# Fitting an antibody Fv to a bacterial cytoplasmic protein

This site mixes acidic and basic side chains with histidines, tyrosines and exposed aliphatic groups, spread over loops, strands and a short stretch of helix. A binder has to cover the greasy parts while replacing the water it strips from the polar ones. The target is a bacterial cytoplasmic protein, possibly a single domain of it. All structures and binding effects here are inferred by computation, not observed.

Target: MVQLKPGDPVIYRKPKSSPVPGPRAKQVYPLEKGEAYHYVVDKFWKVIDVNDDGTVEVMTRTGKKHCLEVDDPNMHKAHLLELFMFKKRFPDLD

Starting Fv: VH: QVQLQESGPGLVKPSQTLSLTCSFSGFGLLILLLDFGWIRQPSGKGLEWLAHIDYDDNKFYNPSLKSRLTISKDTSKNQVSLKITSVTAADTAVYFCARLDDRDRKFDSWGQGTLVTVSS VL: DIQMTQSTSSLSASVGDRVTITCRASQSIGLYLNWYQQKPGKAVKLLIYWAFFLQSGVPSRFSGSGSGTDYTLTISSLQQEDFATYFCQQSYTRPFTFGQGTKLEIK

Folding the sequences together gives this model.
């Protein structure tokens, strides 16, 4: 099991649907009726608290908070290369 | 081009420890960033995920075998290993190693497999 | 654990046929569904990931669809090389689990 701690950088693959995917959209796929597209956008967050119930609190660059399952398939701890490449996209918690 | 090759003992006696090695190449310096897993297939049956190890050395095991499994990685030798203790005939299978793309959670490159038979 | 069920263990079809293989998960898996192809004596090959997306190098006659618990793999015009066993696999939660396989045979 991945061990997370406060301060850890995480990348969240946020699923979205819209008629007009933005420039950061990845894995774009049309919905069944063709009215919009499925896609994902990478979000760069940091862990602020690890709860006893198998959930983790994360914070966005703008200071918004989300509660996620530790095993959420859309979330992964940033790899060393990812941290280097996207360092400025992660929030500062200091 | 990613290349994976399993190596194993072929025949193992019951109660012994089964040791498997997967050699990988074609990754260059990116090998330090790769995740690998082991999947097995008993003859004429389906696939069973056993374990995987991420680039940060976190280890994940199938709970049905968890106490018997040990996965490890030696990046200096370009190898991933799996040990299964106290084997029985139920452990007879073809054993595959595979690269796990953790971002998309897919096993996108597989070795050809190595048959291990547990027999007295 | 999430059980993956392929209700059809064997299908017979002819070259040129449209073939559909189904897979059902015991709970919703959020599109974390992969399809693999296995031929005897060969490495297993990833075809489709995230329910819809073709892996690099996979012919466009393969496609995936589905949502929630119900997923399908479609081969739009069957070719000689497509006779193989096909497995679905969920990657939503560990342990990762596979369907028991659907063998596609020549009619």
């Amino acid at each position: 099991m991945v061990q997370l701690k406060p301060g850890d950088p995480v990348i969240y693959r946020k699923p979205k649907s819209s008629p007009v995917p933005g420039p950061r959209a990845k894995q774009v796929y049309p919905l069944e009726k063709g009215e919009a597209y499925h896609y994902v956008v990478d979000k760069f967050w940091k862990v602020i608290d690890v709860n006893d119930d198998g959930t983790v609190e994360v914070m966005t660059r703008t200071g918004k908070k989300h509660c996620l399952e530790v095993d959420d398939p859309n979330m992964h701890k940033a790899h060393l290369l990812e941290l280097f490449m996207f360092k400025k996209r992660f929030p500062d918690l200091d | 081009q990613v290349q994976l090759q399993e190596s194993g003992p072929g025949l193992v006696k019951p109660s012994q420890t089964l040791s498997l090695t997967c050699s990988f190449s074609g990754f260059g310096l990116l090998i330090l960033l790769l995740d690998f897993g082991w999947i097995r297939q008993p003859s004429g049956k389906g696939l069973e995920w056993l374990a995987h190890i991420d680039y940060d050395d976190n280890k994940f095991y199938n709970p049905s075998l968890k106490s018997r499994l040990t996965i490890s990685k030696d990046t200096s030798k370009n190898q991933v290993s799996l040990k299964i203790t106290s084997v029985t005939a139920a452990d007879t299978a073809v054993y595959f190693c595979a690269r796990l793309d953790d971002r998309d959670r897919k096993f996108d490159s597989w070795g050809q497999g190595t048959l291990v038979t547990v027999s007295s | 654990d999430i059980q993956m069920t392929q209700s059809t263990s064997s299908l017979s079809a002819s070259v040129g046929d449209r073939v559909t293989i189904t897979c059902r998960a015991s709970q919703s898996i959020g599109l974390y569904l992969n399809w693999y192809q296995q031929k005897p004596g060969k490495a297993v090959k990833l075809l489709i990931y995230w329910a819809f997306f073709l892996q690099s190098g996979v012919p466009s006659r393969f496609s995936g669809s589905g949502s929630g618990t119900d997923y399908t793999l479609t081969i739009s015009s069957l070719q000689q090389e497509d006779f193989a066993t096909y497995f679905c696999q969920q990657s939503y939660t560990r342990p990762f689990t596979f369907g028991q396989g659907t063998k596609l045979e020549i009619k």

H: and L: mark the binder's heavy and light chains, and target residues have no prefix. Numbering is sequential along each chain. Every mutant is built on the template, the best design so far.

## H:F60Y + H:R103W + H:D108T

Introduce these three mutations and what you get is no real shift in predicted binding. H:Y60 still covers M1 and V2 and adds a hydrogen bond to the V2 backbone. H:R103 pairs with D42 but sits near the like charges of R13 and K26. Tryptophan trades both effects for packing against I11, R13, D42 and H76, so gains and losses may cancel. Position H:108 has no stable contact either way. The starting Fv remains the template.

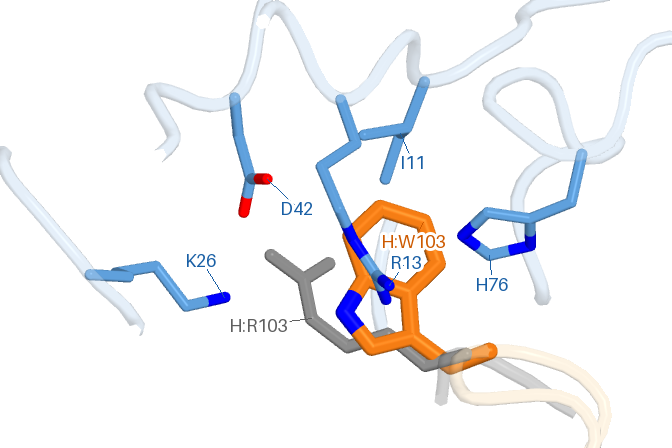
H:R103W beside I11, R13, K26, D42 and H76, with the old side chain gray, the new one orange and target residues blue. Each close-up shows one of several predicted models, with close polar atoms joined by dashes; a bond that most other predictions lack is treated as absent in the text.

## L:Y32L + L:F53L + L:Y92R

Flag on this trio: a large predicted affinity loss. In the template, both tyrosines lie against P73, while L:F53 covers Q27 through Y29. Aromatic rings suit proline and other flat surfaces, and three go at once. The mutant has no reliable pose, so the cause can't be localized.

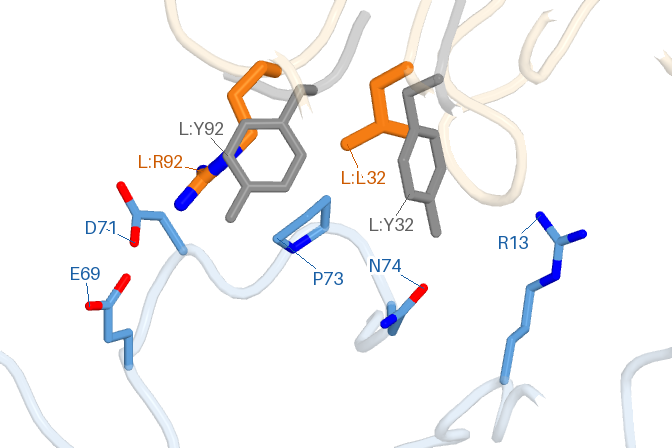
L:Y32L and L:Y92R with R13, E69, D71, P73 and N74.

## L:Y32S + L:F52M

If this pair is tested, it is expected to come out far behind the template. Serine is probably too short to copy L:Y32, which rests on P73 and hydrogen-bonds to its backbone and to N74. Methionine also replaces the ring lying on Y29. The new contacts can't be modelled with confidence.

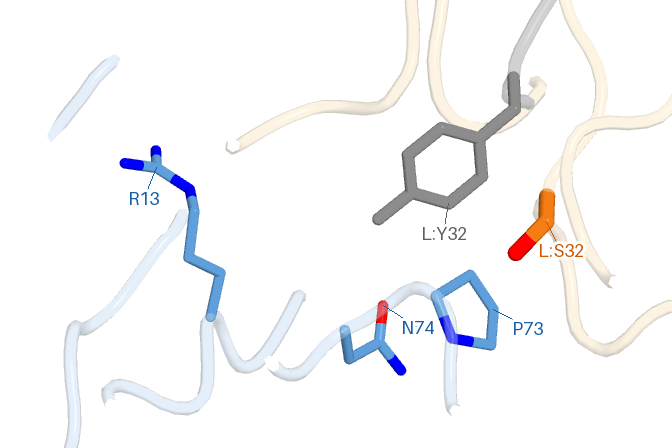
L:Y32S near R13, P73 and N74.

## L:Y32D + L:F52N

In silico, this mutant's affinity declines sharply relative to the template. Short polar groups replace the rings on P73 and Y29, plausibly sacrificing packing while costing more to desolvate. No dependable complex emerges to check that against.

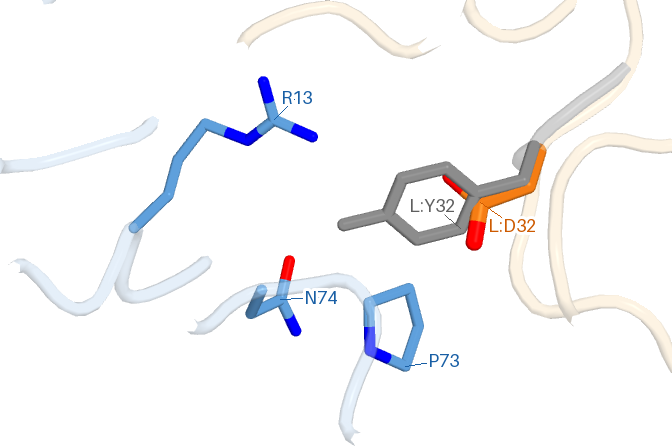
L:Y32D laid onto the template's pose, near R13, P73 and N74.

## H:D56N + L:F52Y

It seems from the prediction that this mutant binds about as strongly as the template, which stays. L:Y52 keeps a ring on Y29. Neutral H:N56 gives up the salt bridge to K77 and only grazes it, suggesting that this ion pair is dispensable.

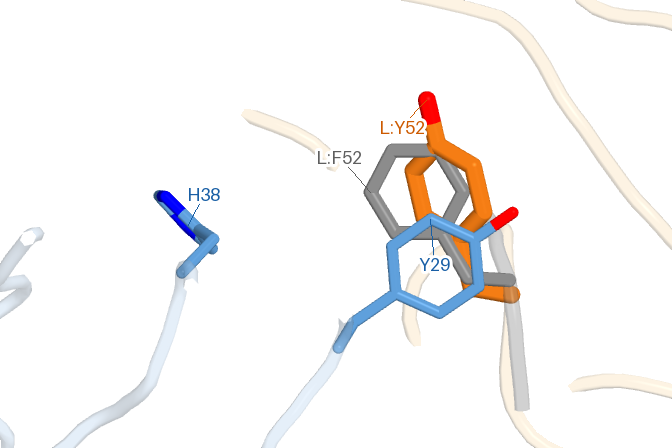
L:F52Y beside Y29 and H38.

## H:D104A + L:Y92S

Against this target, the double mutant is predicted to be a far worse binder than the template. Alanine deletes the carboxylate that pairs with R13 and hydrogen-bonds to Q27, while serine removes a ring from P73. Either could be responsible, and the resulting pose is too uncertain to read.

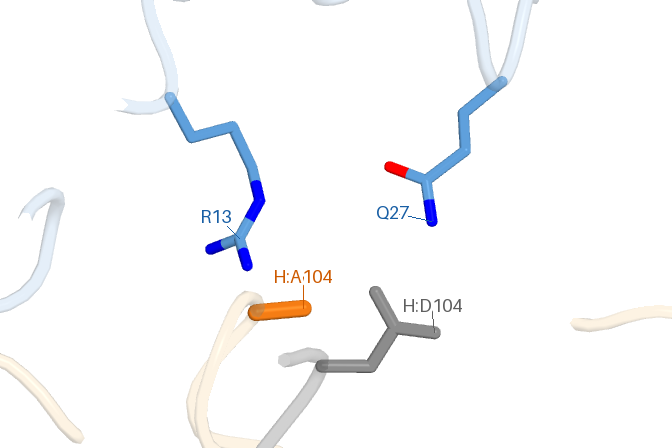
H:D104A with R13 and Q27.

## H:F60Y + L:Y32L

Introduce these two together and computed binding hardly moves, so neither is kept. L:L32 still touches P73 but loses both hydrogen bonds. H:Y60 bonds to the V2 backbone, H:R103 gains a salt bridge to E82, and L:Y49 bonds to Q27. Those additions may compensate, but leucine is evidently tolerable here, which casts suspicion on its earlier companions, L:F53L and L:Y92R.

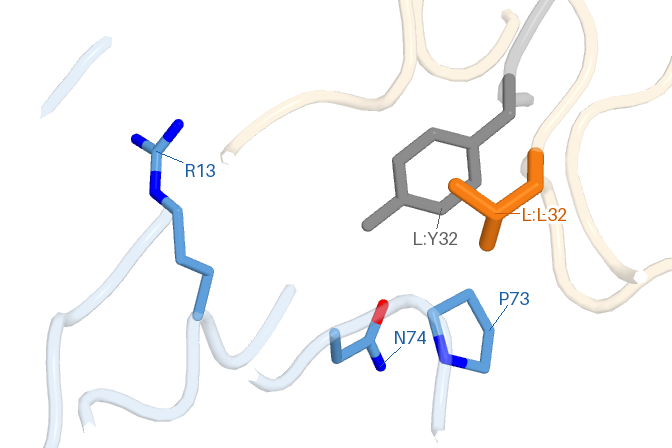
L:Y32L near R13, P73 and N74.

## H:D54Y + H:D102Y

Flag on these two tyrosines: a predicted affinity gain, making this the new template. H:D102 only brushes H76 and H79, whereas tyrosine lies against both and against E82, to which it hydrogen-bonds. A neutral ring with a hydroxyl plausibly suits two histidines and a glutamate better than another acid does. Nearby, the H:L33 backbone bonds to H79 and H:Y55 reaches L80. Position H:54 has no stable contact before or after, although its contribution isn't isolated.

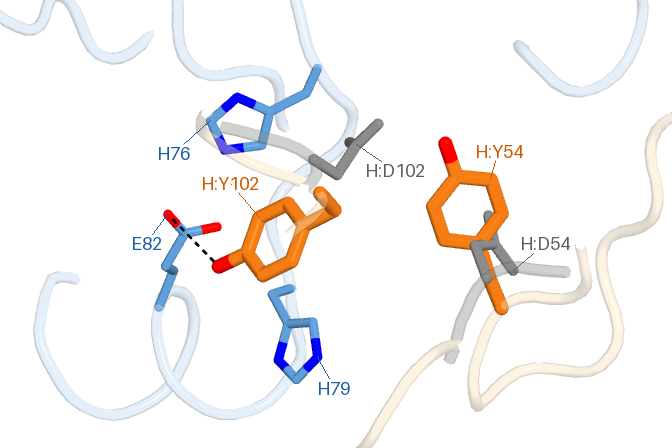
H:D102Y and H:D54Y with H76, H79 and E82.

## H:N58D + L:L31D + L:Y32R

If tested, this triple is expected to finish level with the template, so it isn't adopted. L:R32 reproduces tyrosine's contacts with P73 and N74, presumably because it also has length and a hydrogen-bonding tip. H:D58 merely skims M1 and V2, and L:D31 loses a faint touch on H38. Elsewhere, L:W50 gains R13 and P15 while L:F52 leaves Y29.

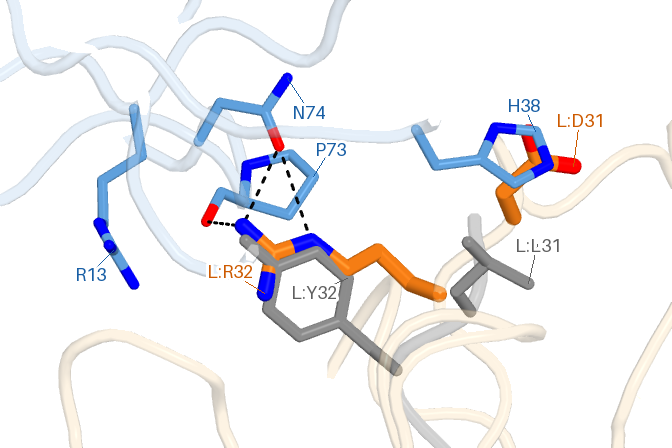
L:Y32R and L:L31D with R13, H38, P73 and N74.

## H:N58D + L:T93S

In silico, this pair's affinity improves over the template, and both mutations carry forward. Where H:N58 grazes Q3, the aspartate now forms a salt bridge with K77. L:S93 drops a marginal contact with D71. The bridge is a tempting explanation, but the same aspartate doesn't form it in the previous mutant, so any benefit seems to depend on context.

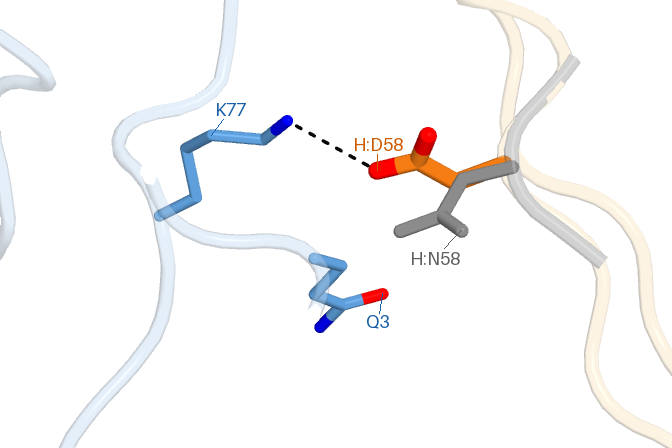
H:N58D with Q3 and K77.

## H:Y102W + L:F52M

It seems that this mutant, as modelled, binds less strongly than the template. H:W102 retains H76 but loses H79 and E82, and the H:D58 bridge to K77 disappears. Methionine still covers Y29, so the likelier problem is that the bulkier indole can't match tyrosine's fit and hydroxyl.

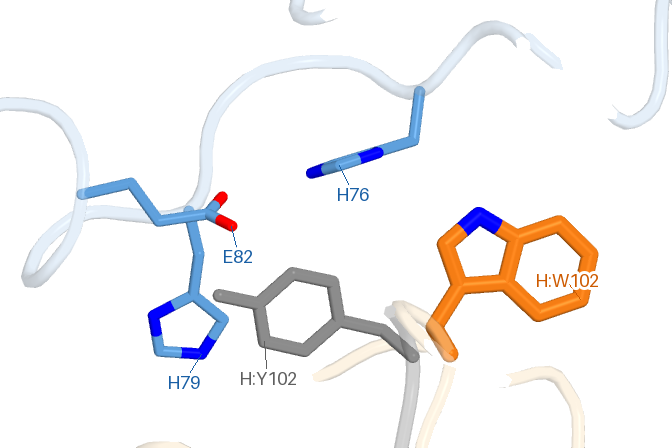
H:Y102W beside H76, H79 and E82.

## H:D35S + H:R103Y + L:Y32R

This combination is computed to be a much poorer binder than the template. H:Y103 abandons arginine's contacts with R13 and D42 for H76 and H79. The pose shifts, with H:L33 losing H79 and L81, and H:Y55 losing H79. H:S35 also drops a faint H79 contact. L:R32 preserves its position's contacts, which points toward the heavy-chain mutations.

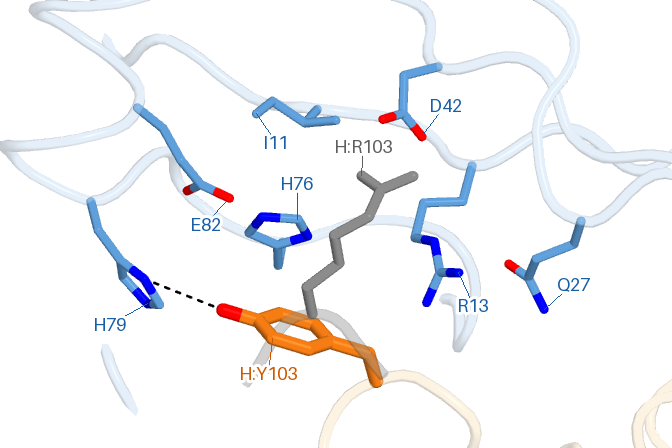
H:R103Y among R13, D42, H76, H79 and E82.

## H:L33F + H:D35G

Introduce this pair and you get a steep decline in predicted binding. H:F33 touches L81 and E82 but lacks leucine's backbone bond to H79, and H:Y55 comes off H79 and L80. H:G35 makes no stable contact. Extra bulk, glycine's flexibility or both may disturb the loops facing the helix.

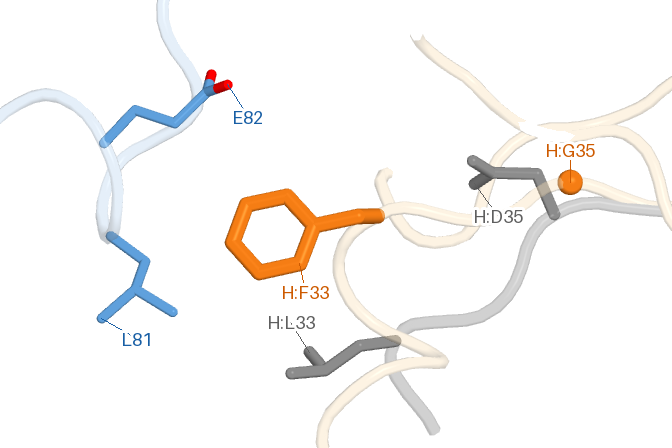
H:L33F and H:D35G near L81 and E82, with the template laid onto the mutant's pose.

## H:Y55F + H:D104R

Flag on these two: a major computed affinity loss. Phenylalanine lacks the hydroxyl with which H:Y55 presumably bonds to the L80 backbone. Arginine puts a positive charge where H:D104 pairs with R13. Repulsion is a reasonable guess, though there is no trustworthy pose to confirm it.

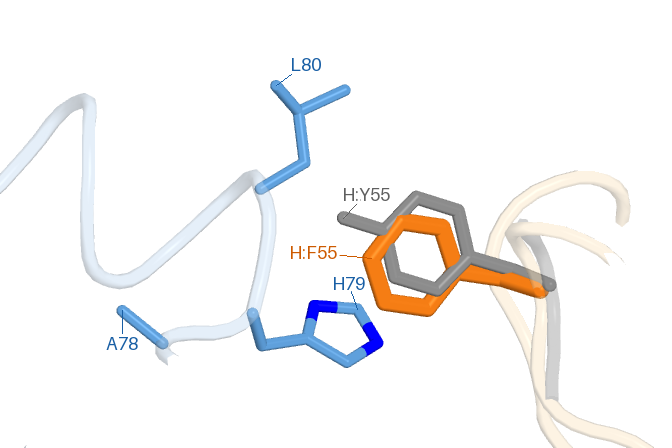
H:Y55F laid onto the template's pose, beside A78, H79 and L80.

## H:D35S + H:Y102R

If this mutant is tested, the prediction puts it far behind the template. Arginine could in principle pair with E82, but it gives up the ring lying on H76 and H79. No convincing pose results. All three mutants that replace H:D35 fare badly, so that residue may matter in a way its slight H79 contact doesn't explain.

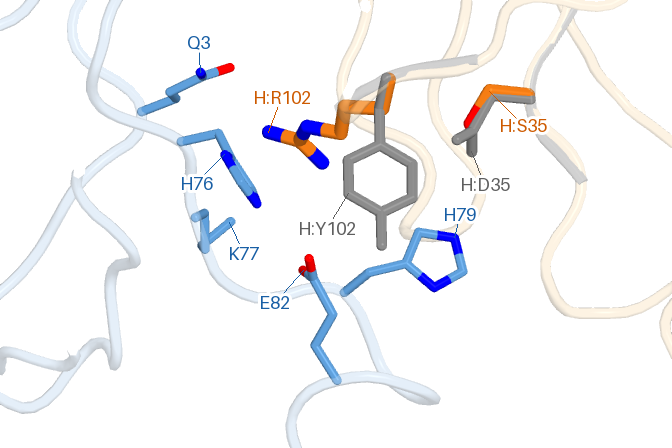
H:Y102R and H:D35S laid onto the template's pose, with Q3, H76, K77, H79 and E82.

## L:L31D + L:Y32K + L:P95S

In silico, this triple's affinity rises above the template's, and it takes over. L:K32 keeps the P73 packing and N74 hydrogen bond, though not the backbone bond. L:D31 leaves H38, and position L:95 has no stable contact either way. Across the interface, H:Y54 gains M1 and V2 and H:L33 settles against H79, while the H:D58 bridge to K77 and the H:R103 backbone bond to R13 go. The local contacts don't explain the gain, which may reflect that wider rearrangement.

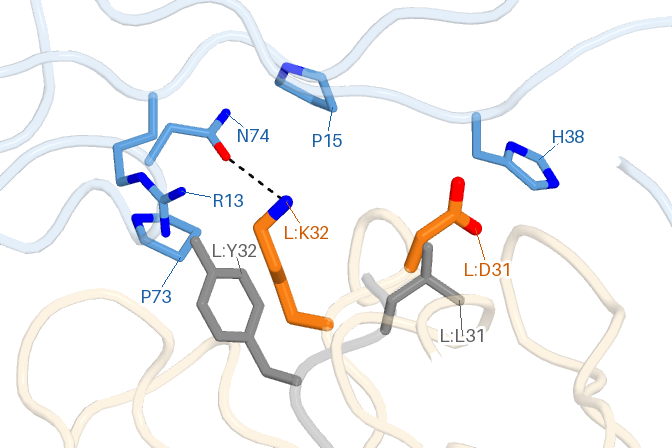
L:Y32K and L:L31D with R13, P15, H38, P73 and N74.

## L:L54D + L:R94Y

It seems that this pair binds far less strongly than the template, going by the prediction. L:R94 touches V2 and holds D71 through a salt bridge and a backbone hydrogen bond, while tyrosine merely rests against D71. L:D54 still meets Y29, but with a charge that probably suits the ring less than leucine does. Several heavy-chain contacts with M1 also vanish.

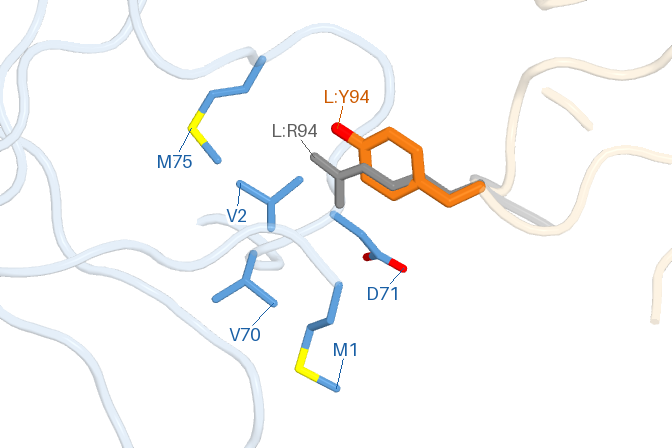
L:R94Y among M1, V2, V70, D71 and M75.

## What the target wants

The best design carries H:D54Y + H:N58D + H:D102Y + L:L31D + L:Y32K + L:T93S + L:P95S. It is predicted to bind far better than the start, with moderate confidence in the modelled interface.

Final Fv: VH: QVQLQESGPGLVKPSQTLSLTCSFSGFGLLILLLDFGWIRQPSGKGLEWLAHIYYDDDKFYNPSLKSRLTISKDTSKNQVSLKITSVTAADTAVYFCARLDYRDRKFDSWGQGTLVTVSS VL: DIQMTQSTSSLSASVGDRVTITCRASQSIGDKLNWYQQKPGKAVKLLIYWAFFLQSGVPSRFSGSGSGTDYTLTISSLQQEDFATYFCQQSYSRSFTFGQGTKLEIK

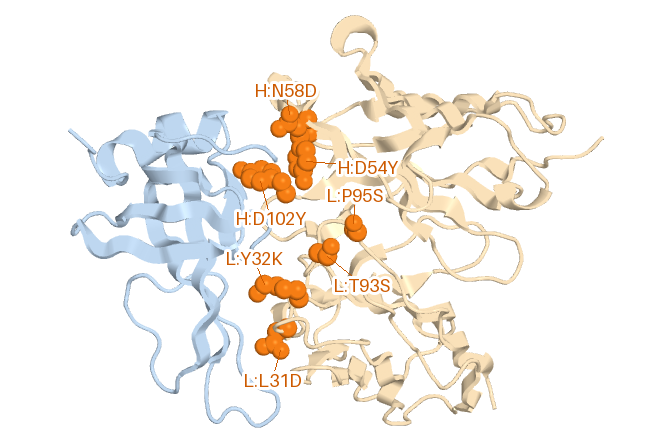
The final complex, with the target pale blue, the binder pale orange and mutated side chains as orange spheres.

The predictions favor tyrosine at H:102 against H76, H79 and E82, with H:L33 and H:Y55 holding H79 through L81. They also favor keeping opposite charges paired, H:D104 with R13 and L:R94 with D71. H:Y54, H:D56 and H:D58 cover the target's N-terminus, while the rings of L:W50, L:F53 and L:Y92 cover V40, Y29 and P73. Position L:32 appears to need enough length to reach P73, with tyrosine, leucine, arginine and lysine each tolerated in some background.

The predictions argue against short polar residues at L:32, stripping several light-chain rings, removing those paired charges, or replacing H:L33, H:D35 or H:Y102. Every mutant combines changes, so each of these single-position preferences remains an inference.